Designing a nanobody against a Streptococcus DUF6881 domain-containing protein

The surface this nanobody covers is a stretch of β-strands, together with neighbouring loops and a helical segment, on a DUF6881 domain-containing protein from Streptococcus. The strands present aromatic side chains alongside positively charged ones, while the loops and helix add acidic and amide groups.

Target sequence: MKYYRTYWLQDKPDFPTWIFSEVGIDRLDTRRLEIFNNGSAKYFDSRTPFEIGVSQYPENLDELNDGGELFIKEITLEEFEEALSHYDLNSILS

Starting nanobody: QWQLVESGGGLVQAGGSLRLSCTASGFTVSKHVNAWYRQTAGNEREWVAFIDEFGSPFYAKSVKGRFTISRDNAKNTVYLQMNSLKPEDTAVYYCATLVNLGASGKLETYWGQGTPVTVSS

Folding the sequences together gives this model.
């Protein structure tokens, strides 16, 4: 499993500003937390009938991070779980 | 009133170093995303460096390995250490703070007034 924290520099209210992702060996998300500019959040896991385009995590992040719009950092399991710990995940399950 | 004040710009020879400072008043820099941009005459403002509220730095390809963004929370100041300067780094440098506006969901950017940097060959 790999874990990522993404800041998305944009001002559209329907899109998240922060994304925390747990990604499997196949580069598909298994858990995801999305946080929006207004402070609201959405949570996604195996209970959610969703298409996460998880193949959008390239092996080399530099091209995305060099563009000044997406800022993706690989994080630890502990950092990922810390982000989730601030929410009642069942109440924000999408 | 939220303000950002840049300092540390000037004239330097190619290969030299400068450190830019951006001191905030009215808010705490570590609670927000901070960035440096630069602008040359007739061109759009170009992103240079970004530091998130977790302290993770990011750099544009043209400056990676030469510039370092950092912050001193006790002084409420964001820095840009510029090493191995090139003539193409000549620009007005602006610091910026990116702020999420609560229920509106709109991102707001606060800009400093800019500090000019000239790198001579």
């Amino acid at each position: 499993m790999k874990y990522y924290r993404t800041y998305w520099l944009q001002d559209k209210p329907d899109f998240p500003t922060w994304i925390f992702s747990e990604v499997g060996i196949d580069r598909l998300d298994t858990r995801r937390l999305e946080i929006f500019n207004n402070g609201s959040a959405k949570y996604f896991d195996s209970r959610t009938p969703f298409e996460i385009g998880v193949s959008q995590y390239p092996e080399n992040l530099d091209e995305l991070n060099d563009g000044g719009e997406l800022f993706i950092k690989e994080i630890t399991l502990e950092e990922f779980e810390e982000a989730l710990s601030h929410y009642d995940l069942n109440s924000i399950l999408s | 009133q939220w303000q950002l004040v840049e300092s540390g710009g000037g004239l330097v020879q190619a290969g030299g170093s400068l450190r830019l400072s951006c001191t905030a008043s009215g808010f705490t820099v570590s609670k927000h995303v901070n960035a440096w941009y630069r602008q040359t005459a007739g061109n759009e403002r170009e992103w240079v460096a970004f530091i998130d509220e977790f302290g993770s730095p990011f750099y544009a390809k043209s400056v990676k390995g030469r510039f370092t963004i950092s912050r001193d929370n006790a002084k409420n100041t964001v820095y840009l250490q510029m090493n191995s300067l090139k003539p193409e780094d000549t620009a007005v440098y602006y610091c910026a703070t990116l702020v999420n506006l609560g229920a509106s969901g709109k991102l707001e950017t606060y800009w400093g007034q800019g500090t000019p940097v000239t790198v001579s060959s």

Residues are numbered sequentially along each chain, not by an antibody scheme. At the start, the binder's CDR2 lies across target Arg5, Tyr7, Trp18 and Phe71, and CDR1 also touches Tyr7. CDR3 reaches target loop residues Leu9, Asp11 and Asn37, and the binder's framework Trp47 rests against target Asp66, Gly68 and Phe71.

All structures and binding changes here are computed predictions, not measurements. Each design is built from, and compared with, the parent sequence, meaning the best design so far.

1. The F50P variant shows far poorer predicted binding. In the parent sequence, CDR2 residue Phe50 sits against target Tyr7 and Phe71; with proline, the binder cannot be placed reliably. Proline removes the aromatic ring and constrains the backbone, and either effect could be responsible.

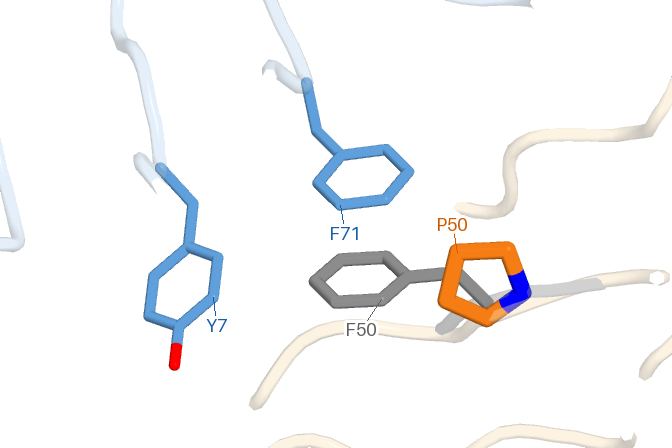
F50P laid onto the parent's pose near target Tyr7 and Phe71, with the old side chain gray, the new one orange and target residues blue. These views use one predicted model apiece and draw its polar contacts as dashes; only those that persist from model to model count as bonds in the text.

2. The F54E form is predicted to perform far worse than the parent sequence. Phe54 in CDR2 lies against target Arg5 and Trp18, and the variant has no dependable binding geometry. Glutamate could in principle pair with arginine, but charge apparently cannot replace a ring's broad, flat contact.

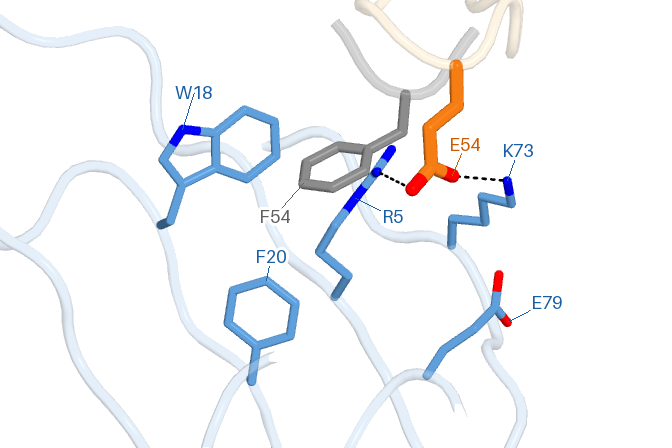
F54E with nearby target residues, including Arg5, Trp18 and Phe20.

3. Together, L98M and K106R appear beneficial to predicted binding, and both enter the parent sequence. In CDR3, Met98 keeps leucine's contact with target Leu9, while Arg106 grazes target Asp11 where lysine had no consistent partner. Flexible methionine may fit better, or arginine may reach the carboxylate more easily, but neither substitution can be credited alone.

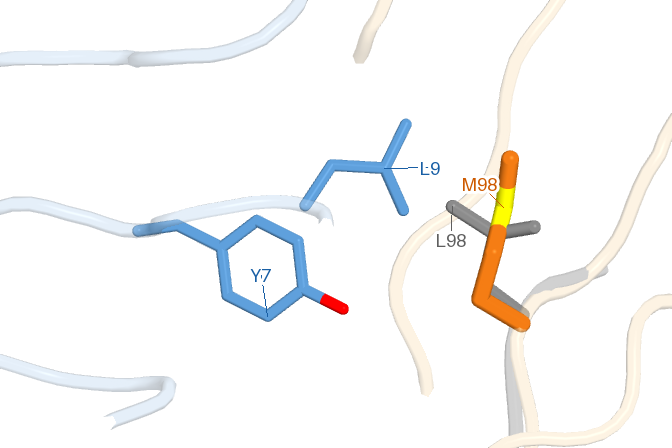
L98M beside target Tyr7 and Leu9.

4. Once D52L is in the sequence, affinity is expected to be far lower. Asp52 in CDR2 forms a salt bridge with target Arg5 and touches Trp18, whereas the leucine variant yields no trustworthy complex. Leucine is similarly branched but uncharged, so losing the ion pair is the likely cause.

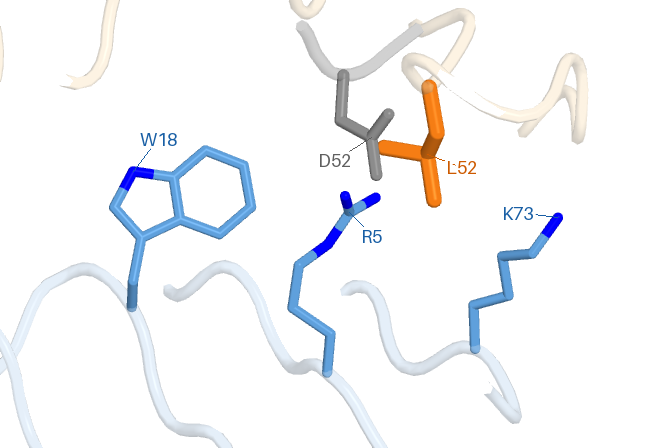
D52L among target Arg5, Trp18 and Lys73.

5. In silico, the F58L variant's affinity declines sharply relative to the parent sequence. Phe58 in CDR2 nestles against target Asn65, Phe71 and Ile72; with leucine, the binder's placement becomes uncertain. Hydrophobicity alone seems insufficient for this patch.

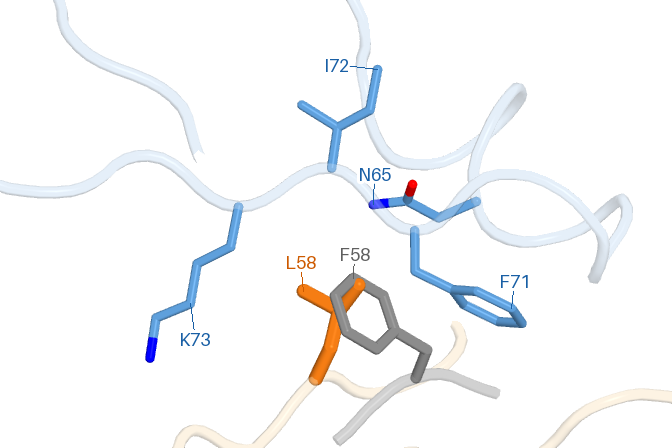
F58L facing target Asn65, Phe71, Ile72 and Lys73.

6. The F58Y mutant should, by prediction, bind far less avidly than the parent sequence. Tyrosine still meets target Asn65, Phe71 and Ile72, so the contacts do not explain the loss. One possibility is that its hydroxyl is poorly accommodated.

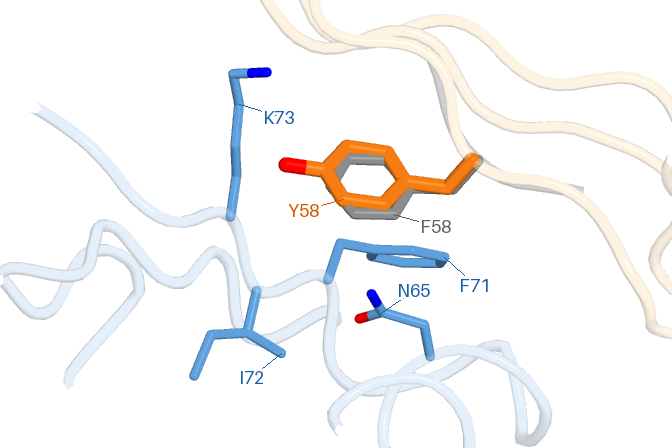
F58Y beside target Asn65, Phe71, Ile72 and Lys73.

7. The A103Q variant shows essentially unchanged predicted binding and is not kept. Ala103 in CDR3 only brushes target Asn38, and glutamine finds no lasting partner. This side chain probably contributes little to the interface.

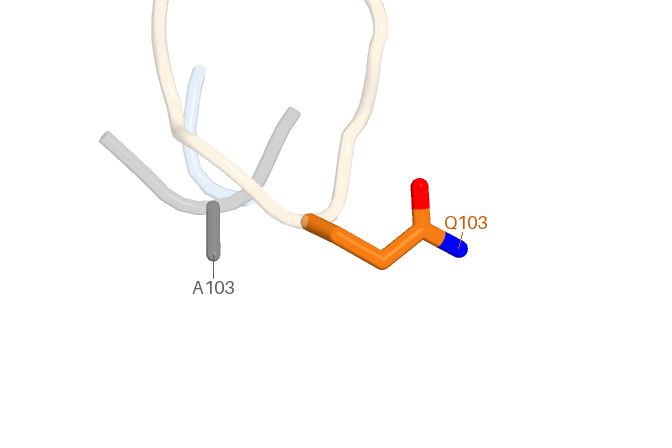
A103Q, with no target residue close enough to be drawn.

8. The D52Y form performs far worse than the parent sequence in the model. Tyrosine removes the charge that pairs with target Arg5 and adds bulk beside Trp18, and no reliable arrangement emerges. As with leucine, the result suggests that this site depends on a small acidic group.

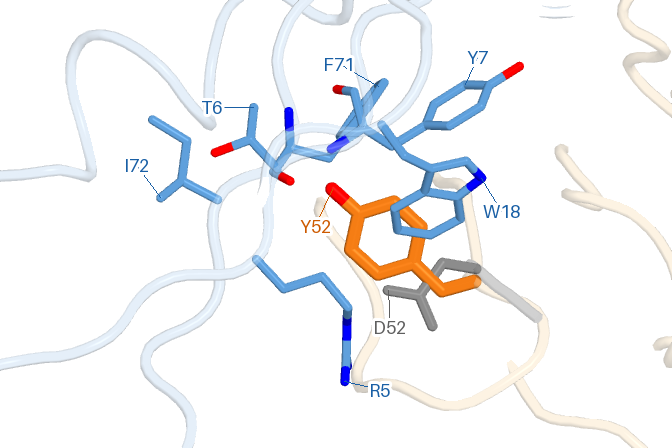
D52Y laid onto the parent's pose, with target residues including Arg5, Tyr7 and Trp18.

9. In combination, F50R and F54W appear highly detrimental to predicted binding. The parent's Phe50 contacts target Tyr7 and Phe71, and its Phe54 contacts Arg5 and Trp18; the variant cannot be positioned with confidence. A positive charge among aromatic rings or an oversized indole could be at fault, and this design cannot separate them.

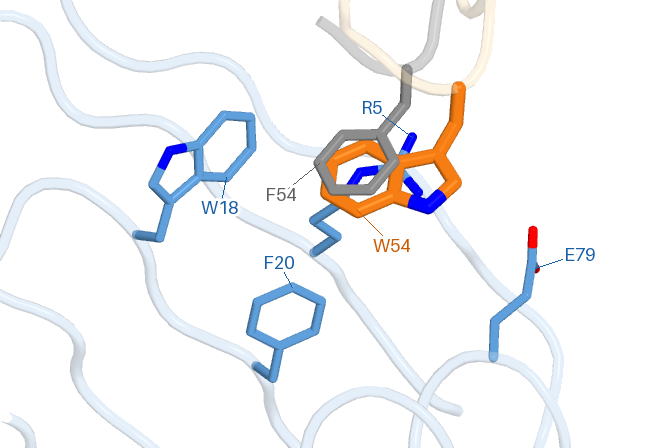
F54W near target Arg5, Trp18, Phe20 and Glu79.

10. With F58M in the sequence, computed affinity is far lower. The ring that meets target Asn65, Phe71 and Ile72 is gone, and the binding mode is unresolved. Methionine is nonpolar and adaptable, but presumably lacks the rigid, flat shape needed here.

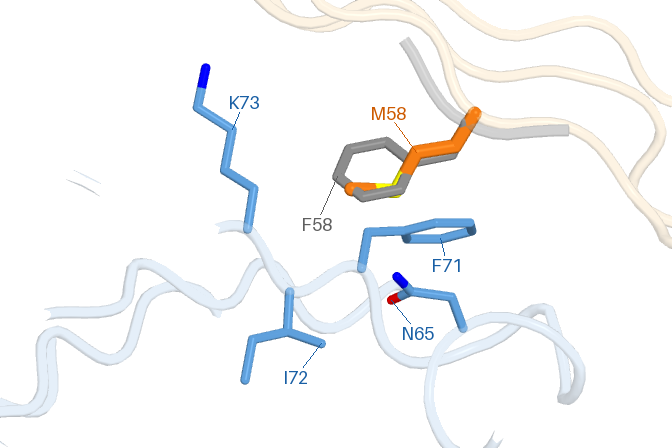
F58M with target Asn65, Phe71, Ile72 and Lys73.

11. The F58W variant's modelled affinity falls steeply relative to the parent sequence. Tryptophan keeps an aromatic face for the patch around target Phe71, yet gives no convincing complex. Taken with leucine, tyrosine and methionine, this suggests a close fit to phenylalanine's particular size and shape.

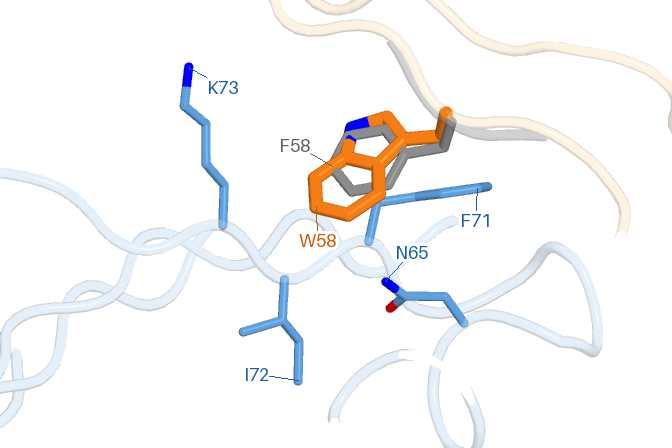
F58W next to target Asn65, Phe71, Ile72 and Lys73.

12. The S56E mutant is expected to bind about as well as the parent sequence, which stays as it is. Ser56 in CDR2 hydrogen-bonds to target Arg5 and touches Lys73. Glutamate gives up that hydrogen bond but stays against Lys73 and forms a salt bridge with it, apparently an even trade.

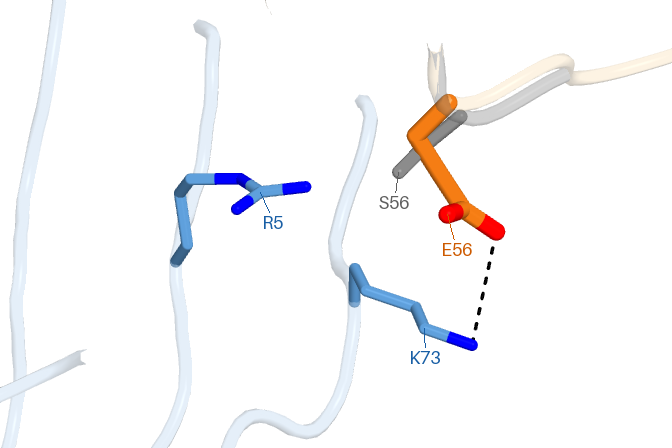
S56E with target Arg5 and Lys73.

13. The F54Q variant shows much poorer predicted binding. Glutamine stays against target Arg5 and hydrogen-bonds to it, but loses phenylalanine's contact with Trp18. Binder Glu53 also leaves Trp18, and binder Ser56 exchanges packing against target Lys73 for a hydrogen bond. The new polar bonds seem unable to repay the loss of packing on the tryptophan, consistent with F54E.

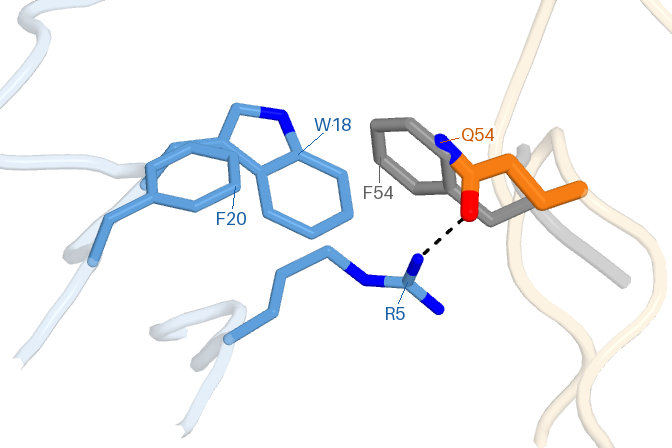
F54Q beside target Arg5, Trp18 and Phe20.

14. The form carrying F58V and G102A is predicted to perform far worse than the parent sequence. Valine removes the ring from the patch around target Phe71, and alanine replaces a CDR3 glycine that skims target Asn37 and Asn38. The resulting complex is too uncertain to read. Earlier results make F58V the likelier cause, but the effect of G102A is not isolated.

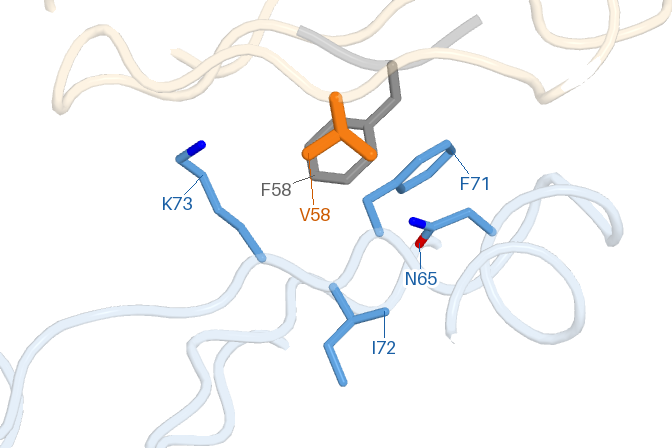
F58V facing target Asn65, Phe71, Ile72 and Lys73.

15. V33N appears strongly beneficial to predicted binding and joins the parent sequence. Asn33 in CDR1 touches target Tyr7 just as valine does, and the differences arise elsewhere. Binder framework residue Lys61 gains a salt bridge with target Glu63 and a backbone hydrogen bond with Asp66. Meanwhile, binder Asp52 leaves target Trp18, binder Lys64 loses its salt bridge with target Asp66, and binder Gly105 loses its backbone hydrogen bond with target Asn37. The nanobody may be settling slightly differently, although the local contact does not explain so large a gain.

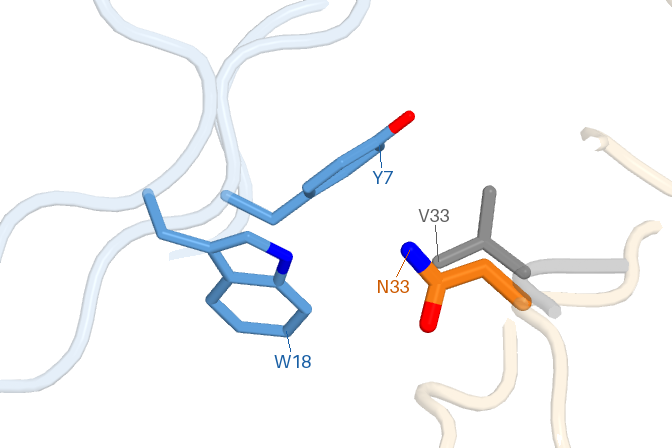
V33N near target Tyr7 and Trp18.

16. Once G102T is in the sequence, predicted affinity is higher, and the substitution is kept. Where glycine lightly touches target Asn37 and Asn38, Thr102 makes a backbone-to-backbone hydrogen bond with Asn37. Binder Asn100 gains packing against target Tyr7 and hydrogen bonds to Tyr7 and Thr17, while binder Lys61 loses its salt bridge with target Glu63. Because Thr102 bonds through its main chain, it may help by holding CDR3 in a more favourable shape than flexible glycine does.

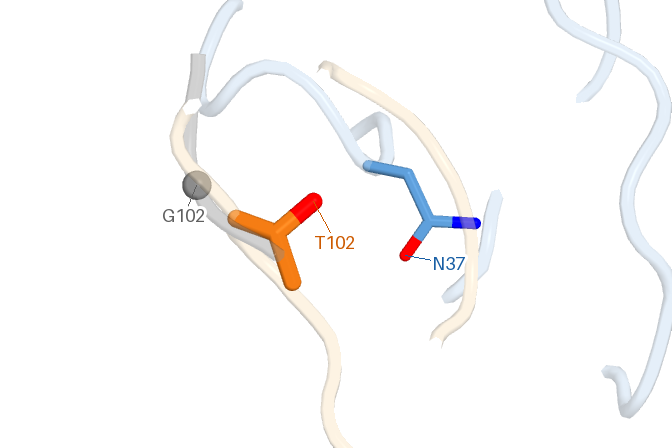
G102T beside target Asn37.

The best design overall is design 16, which carries V33N, L98M, G102T and K106R. Its interface is modelled with confidence, and its predicted binding is far better than that of the starting nanobody.

Final sequence: QWQLVESGGGLVQAGGSLRLSCTASGFTVSKHNNAWYRQTAGNEREWVAFIDEFGSPFYAKSVKGRFTISRDNAKNTVYLQMNSLKPEDTAVYYCATMVNLTASGRLETYWGQGTPVTVSS

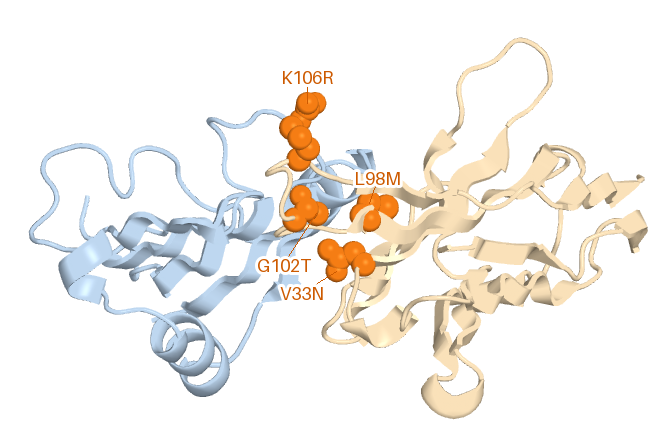
The whole final complex, with the target pale blue, the binder pale orange and the side chains that differ from the start as orange spheres.

For this target, the predictions favour an aromatic CDR2 core: binder Phe50 against target Tyr7 and Phe71, Phe54 against Arg5 and Trp18, and Phe58 against Asn65, Phe71 and Ile72. They also favour a small acid, binder Asp52, paired with target Arg5. Framework Trp47 adjoins this core, although no design tests it.

Around the core, they favour asparagine at binder position 33, which in the final complex touches target Tyr7 and Trp18, and threonine at 102, where the CDR3 backbone pairs with target Asn37. Binder Met98 and Arg106 are supported only as a pair, the first resting on target Leu9 and the second ending in a salt bridge with Asp11. Binder position 56 accepts serine or glutamate, and 103 accepts alanine or glutamine.

In the binder, the predictions argue against proline at 50, bulkier uncharged residues at 52, glutamate or glutamine at 54, and F50R combined with F54W. At position 58, they favour keeping phenylalanine over every replacement tried, even one as similar as tyrosine.